Tuning a minibinder against a molybdopterin synthase sulfur carrier subunit

The target is the molybdopterin synthase sulfur carrier subunit from unclassified Candidatus Rokubacteria: MEIGLHATLRRAAGRPAVTVDTPPGSTVGDALRALVAKHPALGPAVFDPAGALVGHVAVVLDGRDIRHGDGLDTPITDAQHLDVFPPVGGGSGG

We start from this 63-residue minibinder: MSRKERIRKALTRQFIRLFNFLAEIREKAEKEGLTKLAEKLKKAIIKLMENFDKLIIELDKEA

Modelled complex:
């Protein structure tokens, strides 16, 4: 499965996308853990210390935000594409 | 592939291109000290993400 990395995540990984192995029965969570195993610098940007997604990270499976479904437990196949978008950085207002 | 799936893929591709374009310009604006432009670009990116999500939800509701 190919995982697209966007904005600051591209720089943290040093590349715009990473391919991970997704055996039958894999979930979005499994794919993201494999991503972090290949690129440990992504860990704090994707998962909090409890292993949940950090707040305001967007994870999109074939265009659908996983938060509208089963989240990290969402089943996946190698034919699908995952895109990860970092929180849009700090501060509000002008 | 269904017509909805084709549209969803097209929307997703264009959203990704625009997201990364705006994010790159925002980062350049920050580096150049153009703080007000960078903040406006941040707000534009947030609205883009919200609108993309709403469009996908609406597409999925279509018959």
């Amino acid at each position: 499965m190919e995982i697209g990395l966007h904005a600051t995540l591209r720089r943290a990984a040093g590349r715009p996308a990473v391919t991970v192995d997704t055996p039958p029965g894999s979930t979005v969570g499994d794919a993201l853990r494999a991503l972090v195993a290949k690129h440990p610098a992504l860990g704090p940007a994707v998962f909090d210390p409890a292993g949940a997604l950090v707040g305001h990270v967007a994870v999109v499976l074939d265009g659908r935000d996983i938060r509208h479904g089963d989240g990290l437990d969402t089943p996946i196949t190698d034919a699908q594409h995952l895109d990860v978008f970092p929180p849009v950085g700090g501060g509000s207002g002008g | 592939m269904s017509r909805k799936e084709r549209i969803r893929k097209a929307l997703t591709r264009q959203f990704i291109r625009l997201f990364n374009f705006l994010a790159e310009i925002r980062e350049k604006a920050e580096k150049e000290g153009l703080t007000k432009l960078a903040e406006k670009l941040k707000k534009a990116i947030i609205k883009l993400m919200e609108n993309f999500d709403k469009l996908i939800i609406e597409l999925d509701k279509e018959a």

Two binder helices cover the site. The first lays F15, I16 and F19 against target F85, a strand residue, and reaches the target's H6 and A7 loop and helical R11. The second meets target V88, G89 and H68, and both touch the target loop around G63 and R64. All structures and outcomes here are computed, and none has been confirmed by experiment. Each mutant is made from, and compared with, the best binder so far, called the parent sequence.

Does F19Y make the binder stick better to the target?

Result: Yes, predicted binding improves greatly, and this becomes the parent sequence. On the first helix, phenylalanine lies against target H6, F85 and P86. Tyrosine keeps H6 and F85 and trades P86 for A7. Its hydroxyl may suit the partly polar loop while the ring preserves aromatic packing, though no new hydrogen bond appears to explain so large a gain.

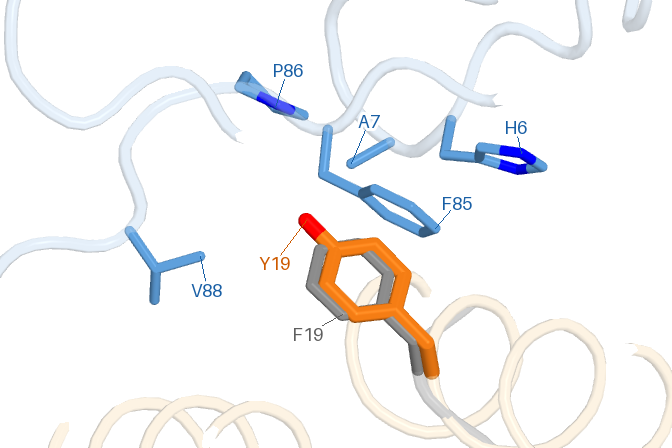
F19Y, with the old side chain gray, the new one orange, and target H6, A7, F85 and P86 blue. Each close-up shows one of several predicted models, with close polar atoms joined by dashes; the text counts only contacts that most of the models share.

Would the binder bind better or worse after T12I/N20Y?

Result: Far worse, by prediction, with no reliable placement on the target. In the parent's first helix, T12 rests on target G63, while N20 hydrogen bonds to target H6 and the backbone of A7. A bulky tyrosine probably cannot reproduce those bonds, and isoleucine may crowd the glycine, but either mutation could be responsible.

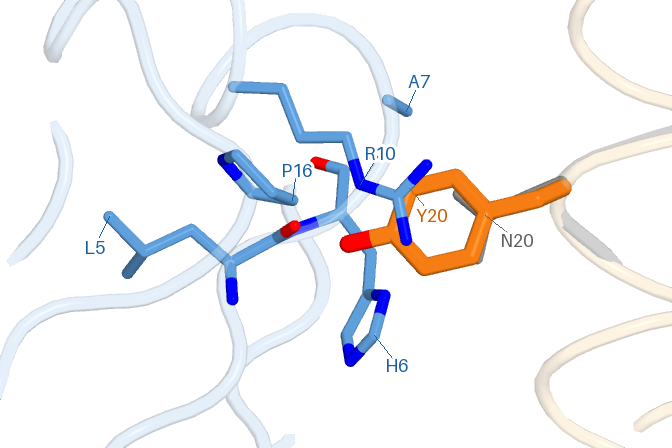
N20Y laid onto the parent's pose, beside target H6, A7 and R10.

With I16H/N20Y, does the binder become less sticky toward the target?

Result: Yes, it is predicted to be much less sticky, and its position is uncertain. Binder I16 had supplied a hydrophobic surface to target H6 and F85, and histidine is more polar. Suspicion falls on N20Y, which again removes the hydrogen-bonding amide, but we have not seen it alone.

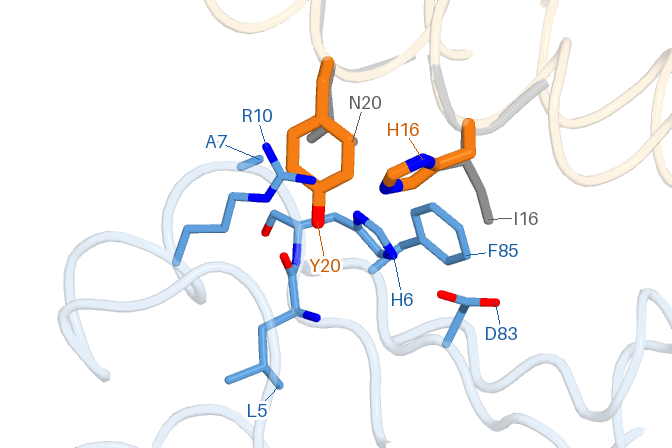
I16H/N20Y overlaid on the parent's pose, with target H6, A7, D83 and F85.

Rank F52L against the parent sequence: which binds more strongly?

Result: The parent, by a wide predicted margin. F52, on the second helix, lies against target G63. Glycine leaves its backbone exposed, and a flat ring can plausibly cover it better than a smaller, branched leucine. The mutant has no dependable bound arrangement in which to check this.

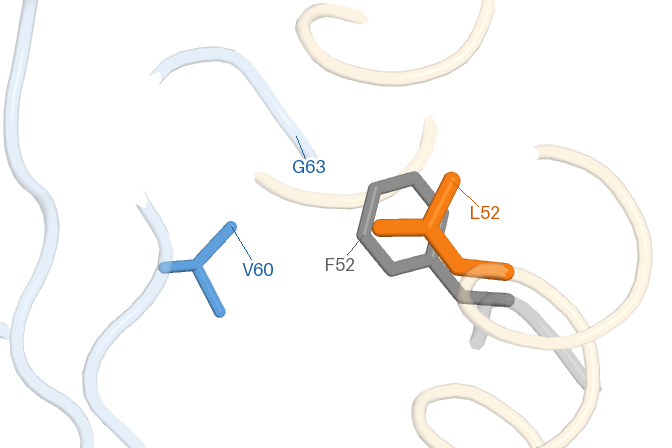
F52L beside target V60 and G63.

What is your view: does I16K/L41I improve binding?

Result: No, it makes computed binding far worse. Binder K16 keeps the contact with target H6 and forms a salt bridge to D83, but gives up the isoleucine's packing on F85. Binder position 41, on the second helix, has no steady target contact before or after. The cost could lie in the lost packing or in how a beta-branched residue fits that helix; this pair cannot tell us.

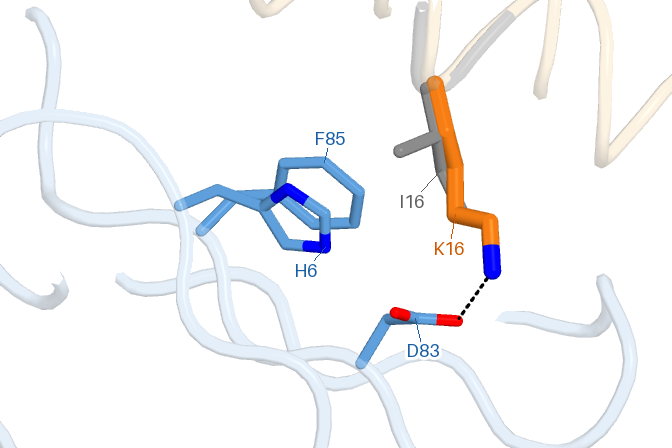
I16K with target H6, D83 and F85.

Would binding be better or worse after I46S?

Result: Neither, it is expected to be similar, and the parent stays. Isoleucine on the second helix packs against target V88, whereas the small, polar serine only grazes it. This hydrophobic contact seems dispensable.

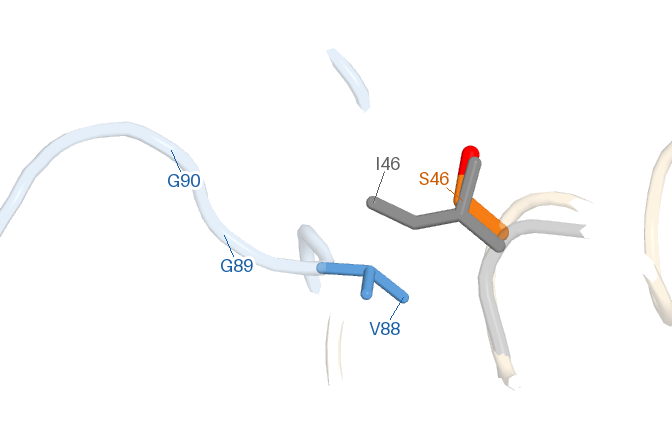
I46S near target V88, G89 and G90.

Does R8Q/R26M loosen the binder's hold?

Result: Yes, the modelled hold is far weaker, and no trustworthy pose emerges. Both mutations remove positive charge from the first helix. Binder R8 had packed against target R64 despite their like charges, while binder R26 only brushed target V88. That makes R8Q the likelier cause, without isolating it.

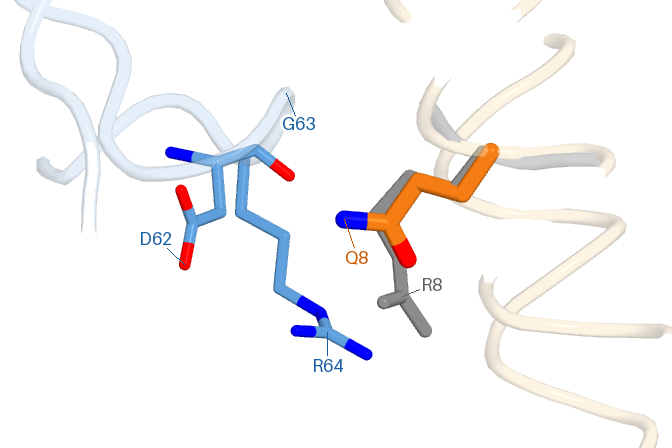
R8Q placed on the parent's pose, with target D62, G63 and R64.

Which binds more strongly, Y19M or the parent sequence?

Result: The parent is predicted to be far stronger. Methionine is hydrophobic but flexible, and lacks the flat face that tyrosine presents to target H6, A7 and F85. The mutant cannot be placed with confidence, suggesting that greasiness alone is insufficient here.

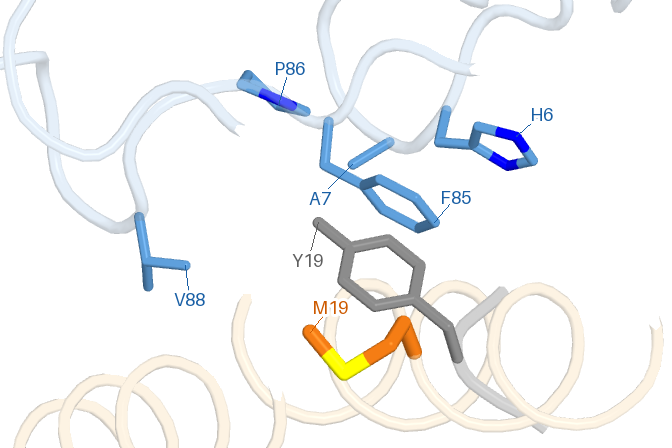
Y19M among target H6, A7, F85 and P86.

Does I57L help the binder stick?

Result: No, predicted binding stays roughly where it was, so we keep the parent. Late in the second helix, leucine packs against target H68 as isoleucine did. Elsewhere, binder I16 loses its packing on target H6 and F85, and binder N20 its packing on H6, at no evident net cost.

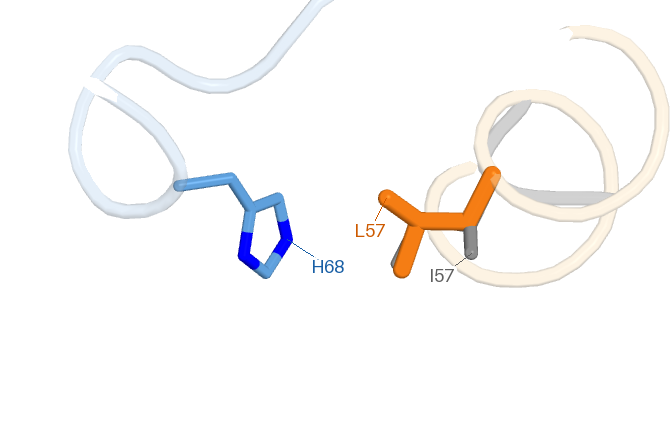
I57L next to target H68.

And would the binder fare better or worse after I57T?

Result: Much worse, in the prediction. Threonine keeps isoleucine's branching but is smaller and polar, and it scarcely reaches target H68. Binder N20 again loses its packing on target H6, but the leucine mutant tolerated that. The likelier lesson is that position 57 needs enough hydrophobic bulk to cover the histidine ring.

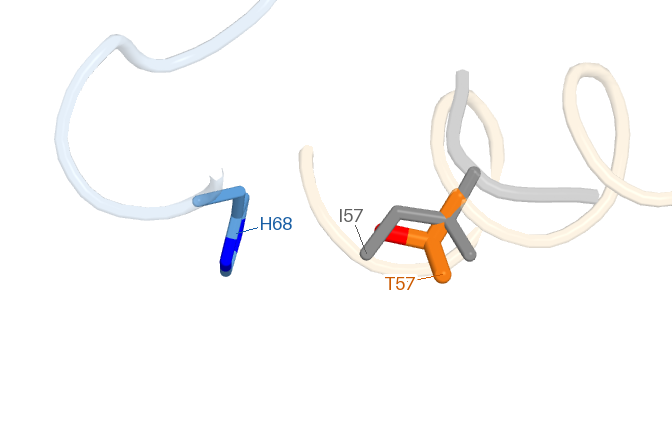
I57T next to target H68.

With Y19I/E27Q, does the binder become less sticky?

Result: Yes, far less sticky as computed, with its placement unresolved. Isoleucine removes the ring that met target H6, A7 and F85, and glutamine removes the charge behind the first helix's salt bridge to target R11. Either loss could matter, so we cannot judge that bridge's worth separately.

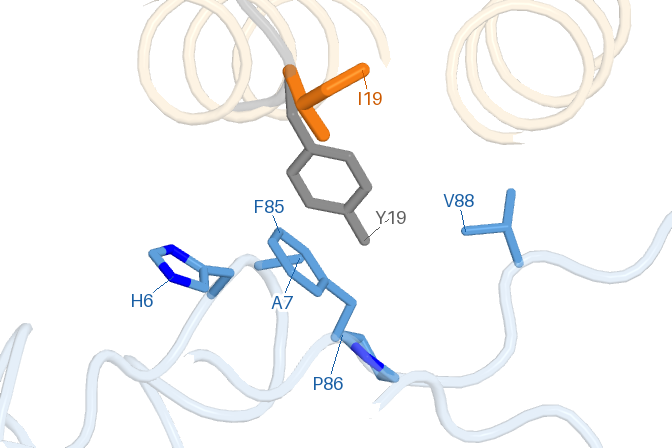
Y19I superimposed on the parent's pose, with target H6, A7 and F85.

Set R8E against the parent sequence: which holds the target more tightly?

Result: The parent, and the predicted gap is large. You might expect glutamate to turn repulsion from target R64 into attraction, yet the mutant finds no convincing pose. Arginine's packing on R64 may outweigh the charge penalty. In the starting design it also hydrogen bonds to the backbone of target D62, an acidic residue that could repel glutamate.

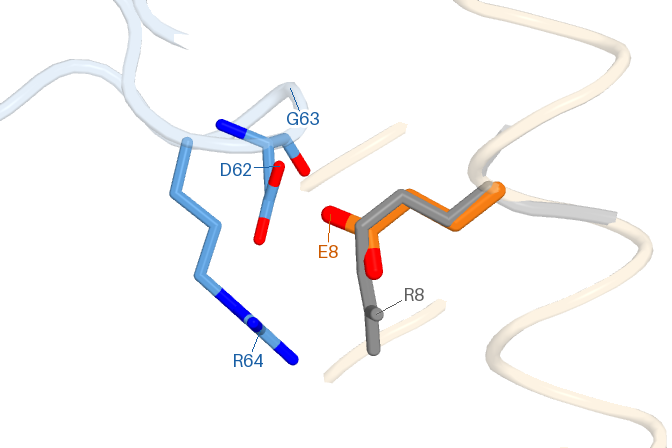
R8E laid onto the parent's pose, near target D62, G63 and R64.

Does I45G make for better binding?

Result: No, modelled binding is far worse, and the complex becomes uncertain. Binder I45 had rested on target V88. Glycine removes that side chain and also tends to destabilize helices, so the damage may involve both the contact and the second helix itself.

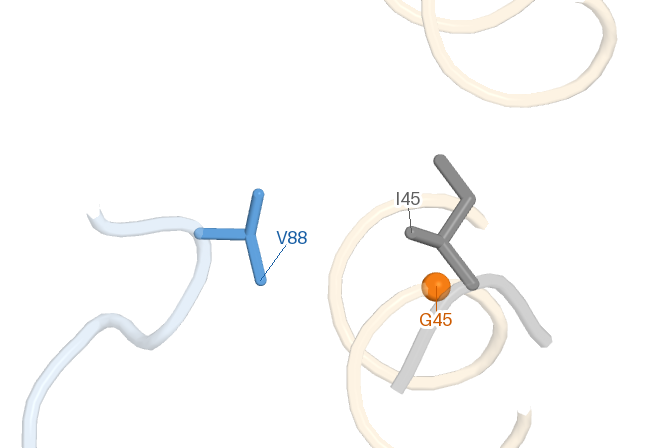
I45G beside target V88.

Would Y19L leave the binder better or worse off?

Result: Far worse in predicted binding, with no well-defined pose. Leucine suits a helix, but like methionine it fails to replace tyrosine against target H6, A7 and F85. The variants at this position together point to a need for an aromatic ring, preferably with a hydroxyl.

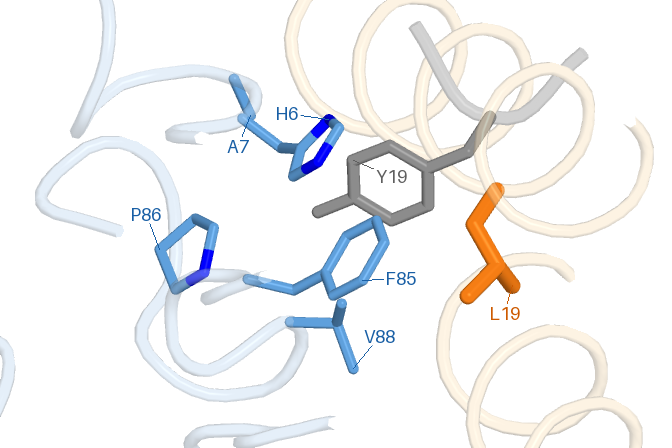
Y19L with target H6, A7, F85 and P86.

Does M49Y make the binder less sticky?

Result: No, it is predicted to become stickier, and this mutant is the new parent sequence. Methionine on the second helix had touched target F85. Tyrosine instead packs against target strand residues A58 and V60 and hydrogen bonds to D65. A ring with a polar tip appears to suit this hydrophobic patch edged by an acid, even though binder I56 loses contact with target G63.

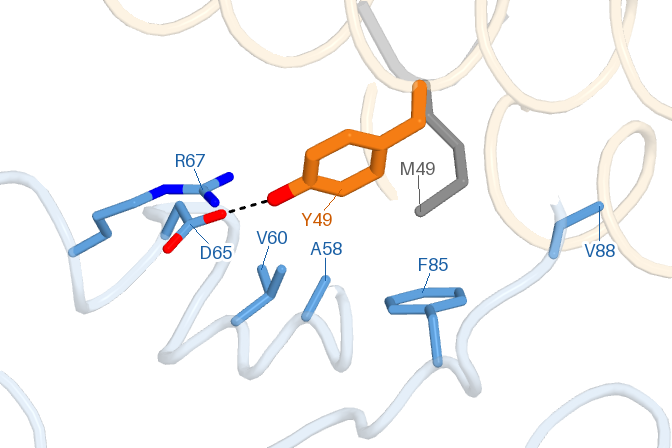
M49Y among target A58, V60, D65 and F85.

Rank I16K/E24D against the parent sequence: which binds more strongly?

Result: The mutant is computed to be stronger, and both mutations are carried forward. Binder K16 adds a salt bridge to target D83 while keeping the isoleucine's contacts with H6 and, this time, F85. Further along the first helix, E24 had no steady partner, but the shorter D24 forms a salt bridge with target R10, which binder N20 now touches too. Recall that I16K fared badly alongside L41I. Both its companion and the parent differ here, so credit belongs only to the pair.

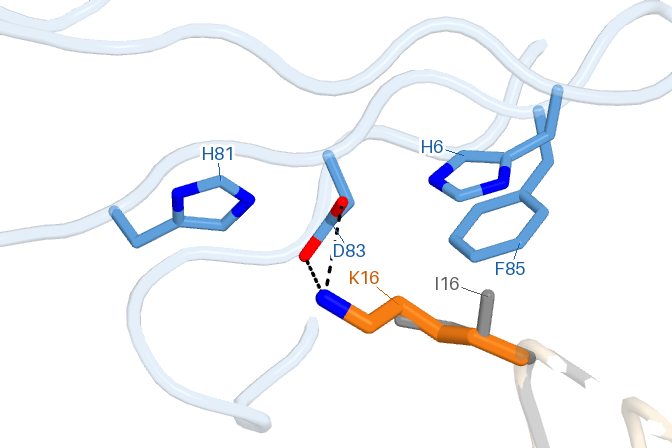
I16K with target H6, H81, D83 and F85.

In this setting, does Y49M improve binding?

Result: No, it makes predicted binding worse, and tyrosine stays. Methionine only skims target A58, F85 and V88, giving up the V60 packing and D65 hydrogen bond. Binder D53 also loses a salt bridge to target R67, and renewed contact between binder Y19 and target A7 apparently does not compensate. The reversal supports the value of Y49.

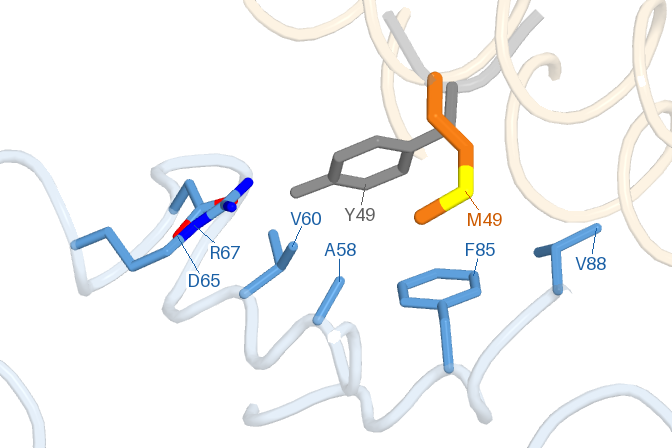
Y49M among target A58, V60, D65, R67 and F85.

Would the binder bind better or worse after E27D?

Result: Neither, the prediction is similar, and the parent is retained. Aspartate is one carbon shorter than glutamate but still forms the salt bridge to target R11, whose long, flexible side chain can presumably absorb the difference.

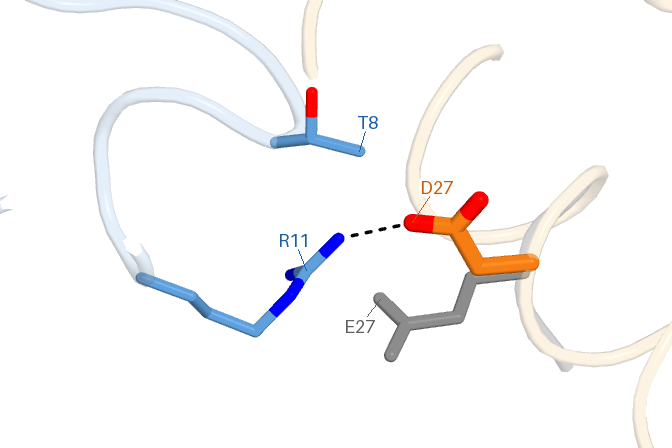
E27D near target T8 and R11.

The best design overall carries I16K/F19Y/E24D/M49Y and is predicted to bind far better than the start: MSRKERIRKALTRQFKRLYNFLADIREKAEKEGLTKLAEKLKKAIIKLYENFDKLIIELDKEA

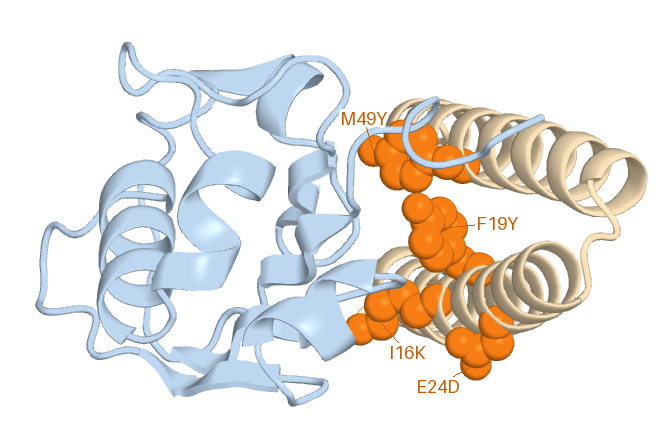
The whole final complex, with the target pale blue, the binder pale orange, and side chains that differ from the start as orange spheres.

So what does this target want from a binder? The predictions favor tyrosine at binder position 19, against target H6 and F85, and at 49, where it covers target A58 and V60 and bonds to D65. They favor binder K16 and D24 as a pair, facing target D83 and R10. They also favor keeping binder R8 against target R64, binder F52 over target G63, isoleucine at 45, and isoleucine or leucine at 57 against target H68. Binder N20 probably matters for its hydrogen bonds, although it is never changed alone.

There is predicted latitude at binder position 46, which accepts serine, and at 27, where either acid serves. The changes to avoid are a nonaromatic residue at 19, leucine at 52, glycine at 45, threonine at 57, and a charge reversal at 8, however attractive the neighboring target arginine makes it look.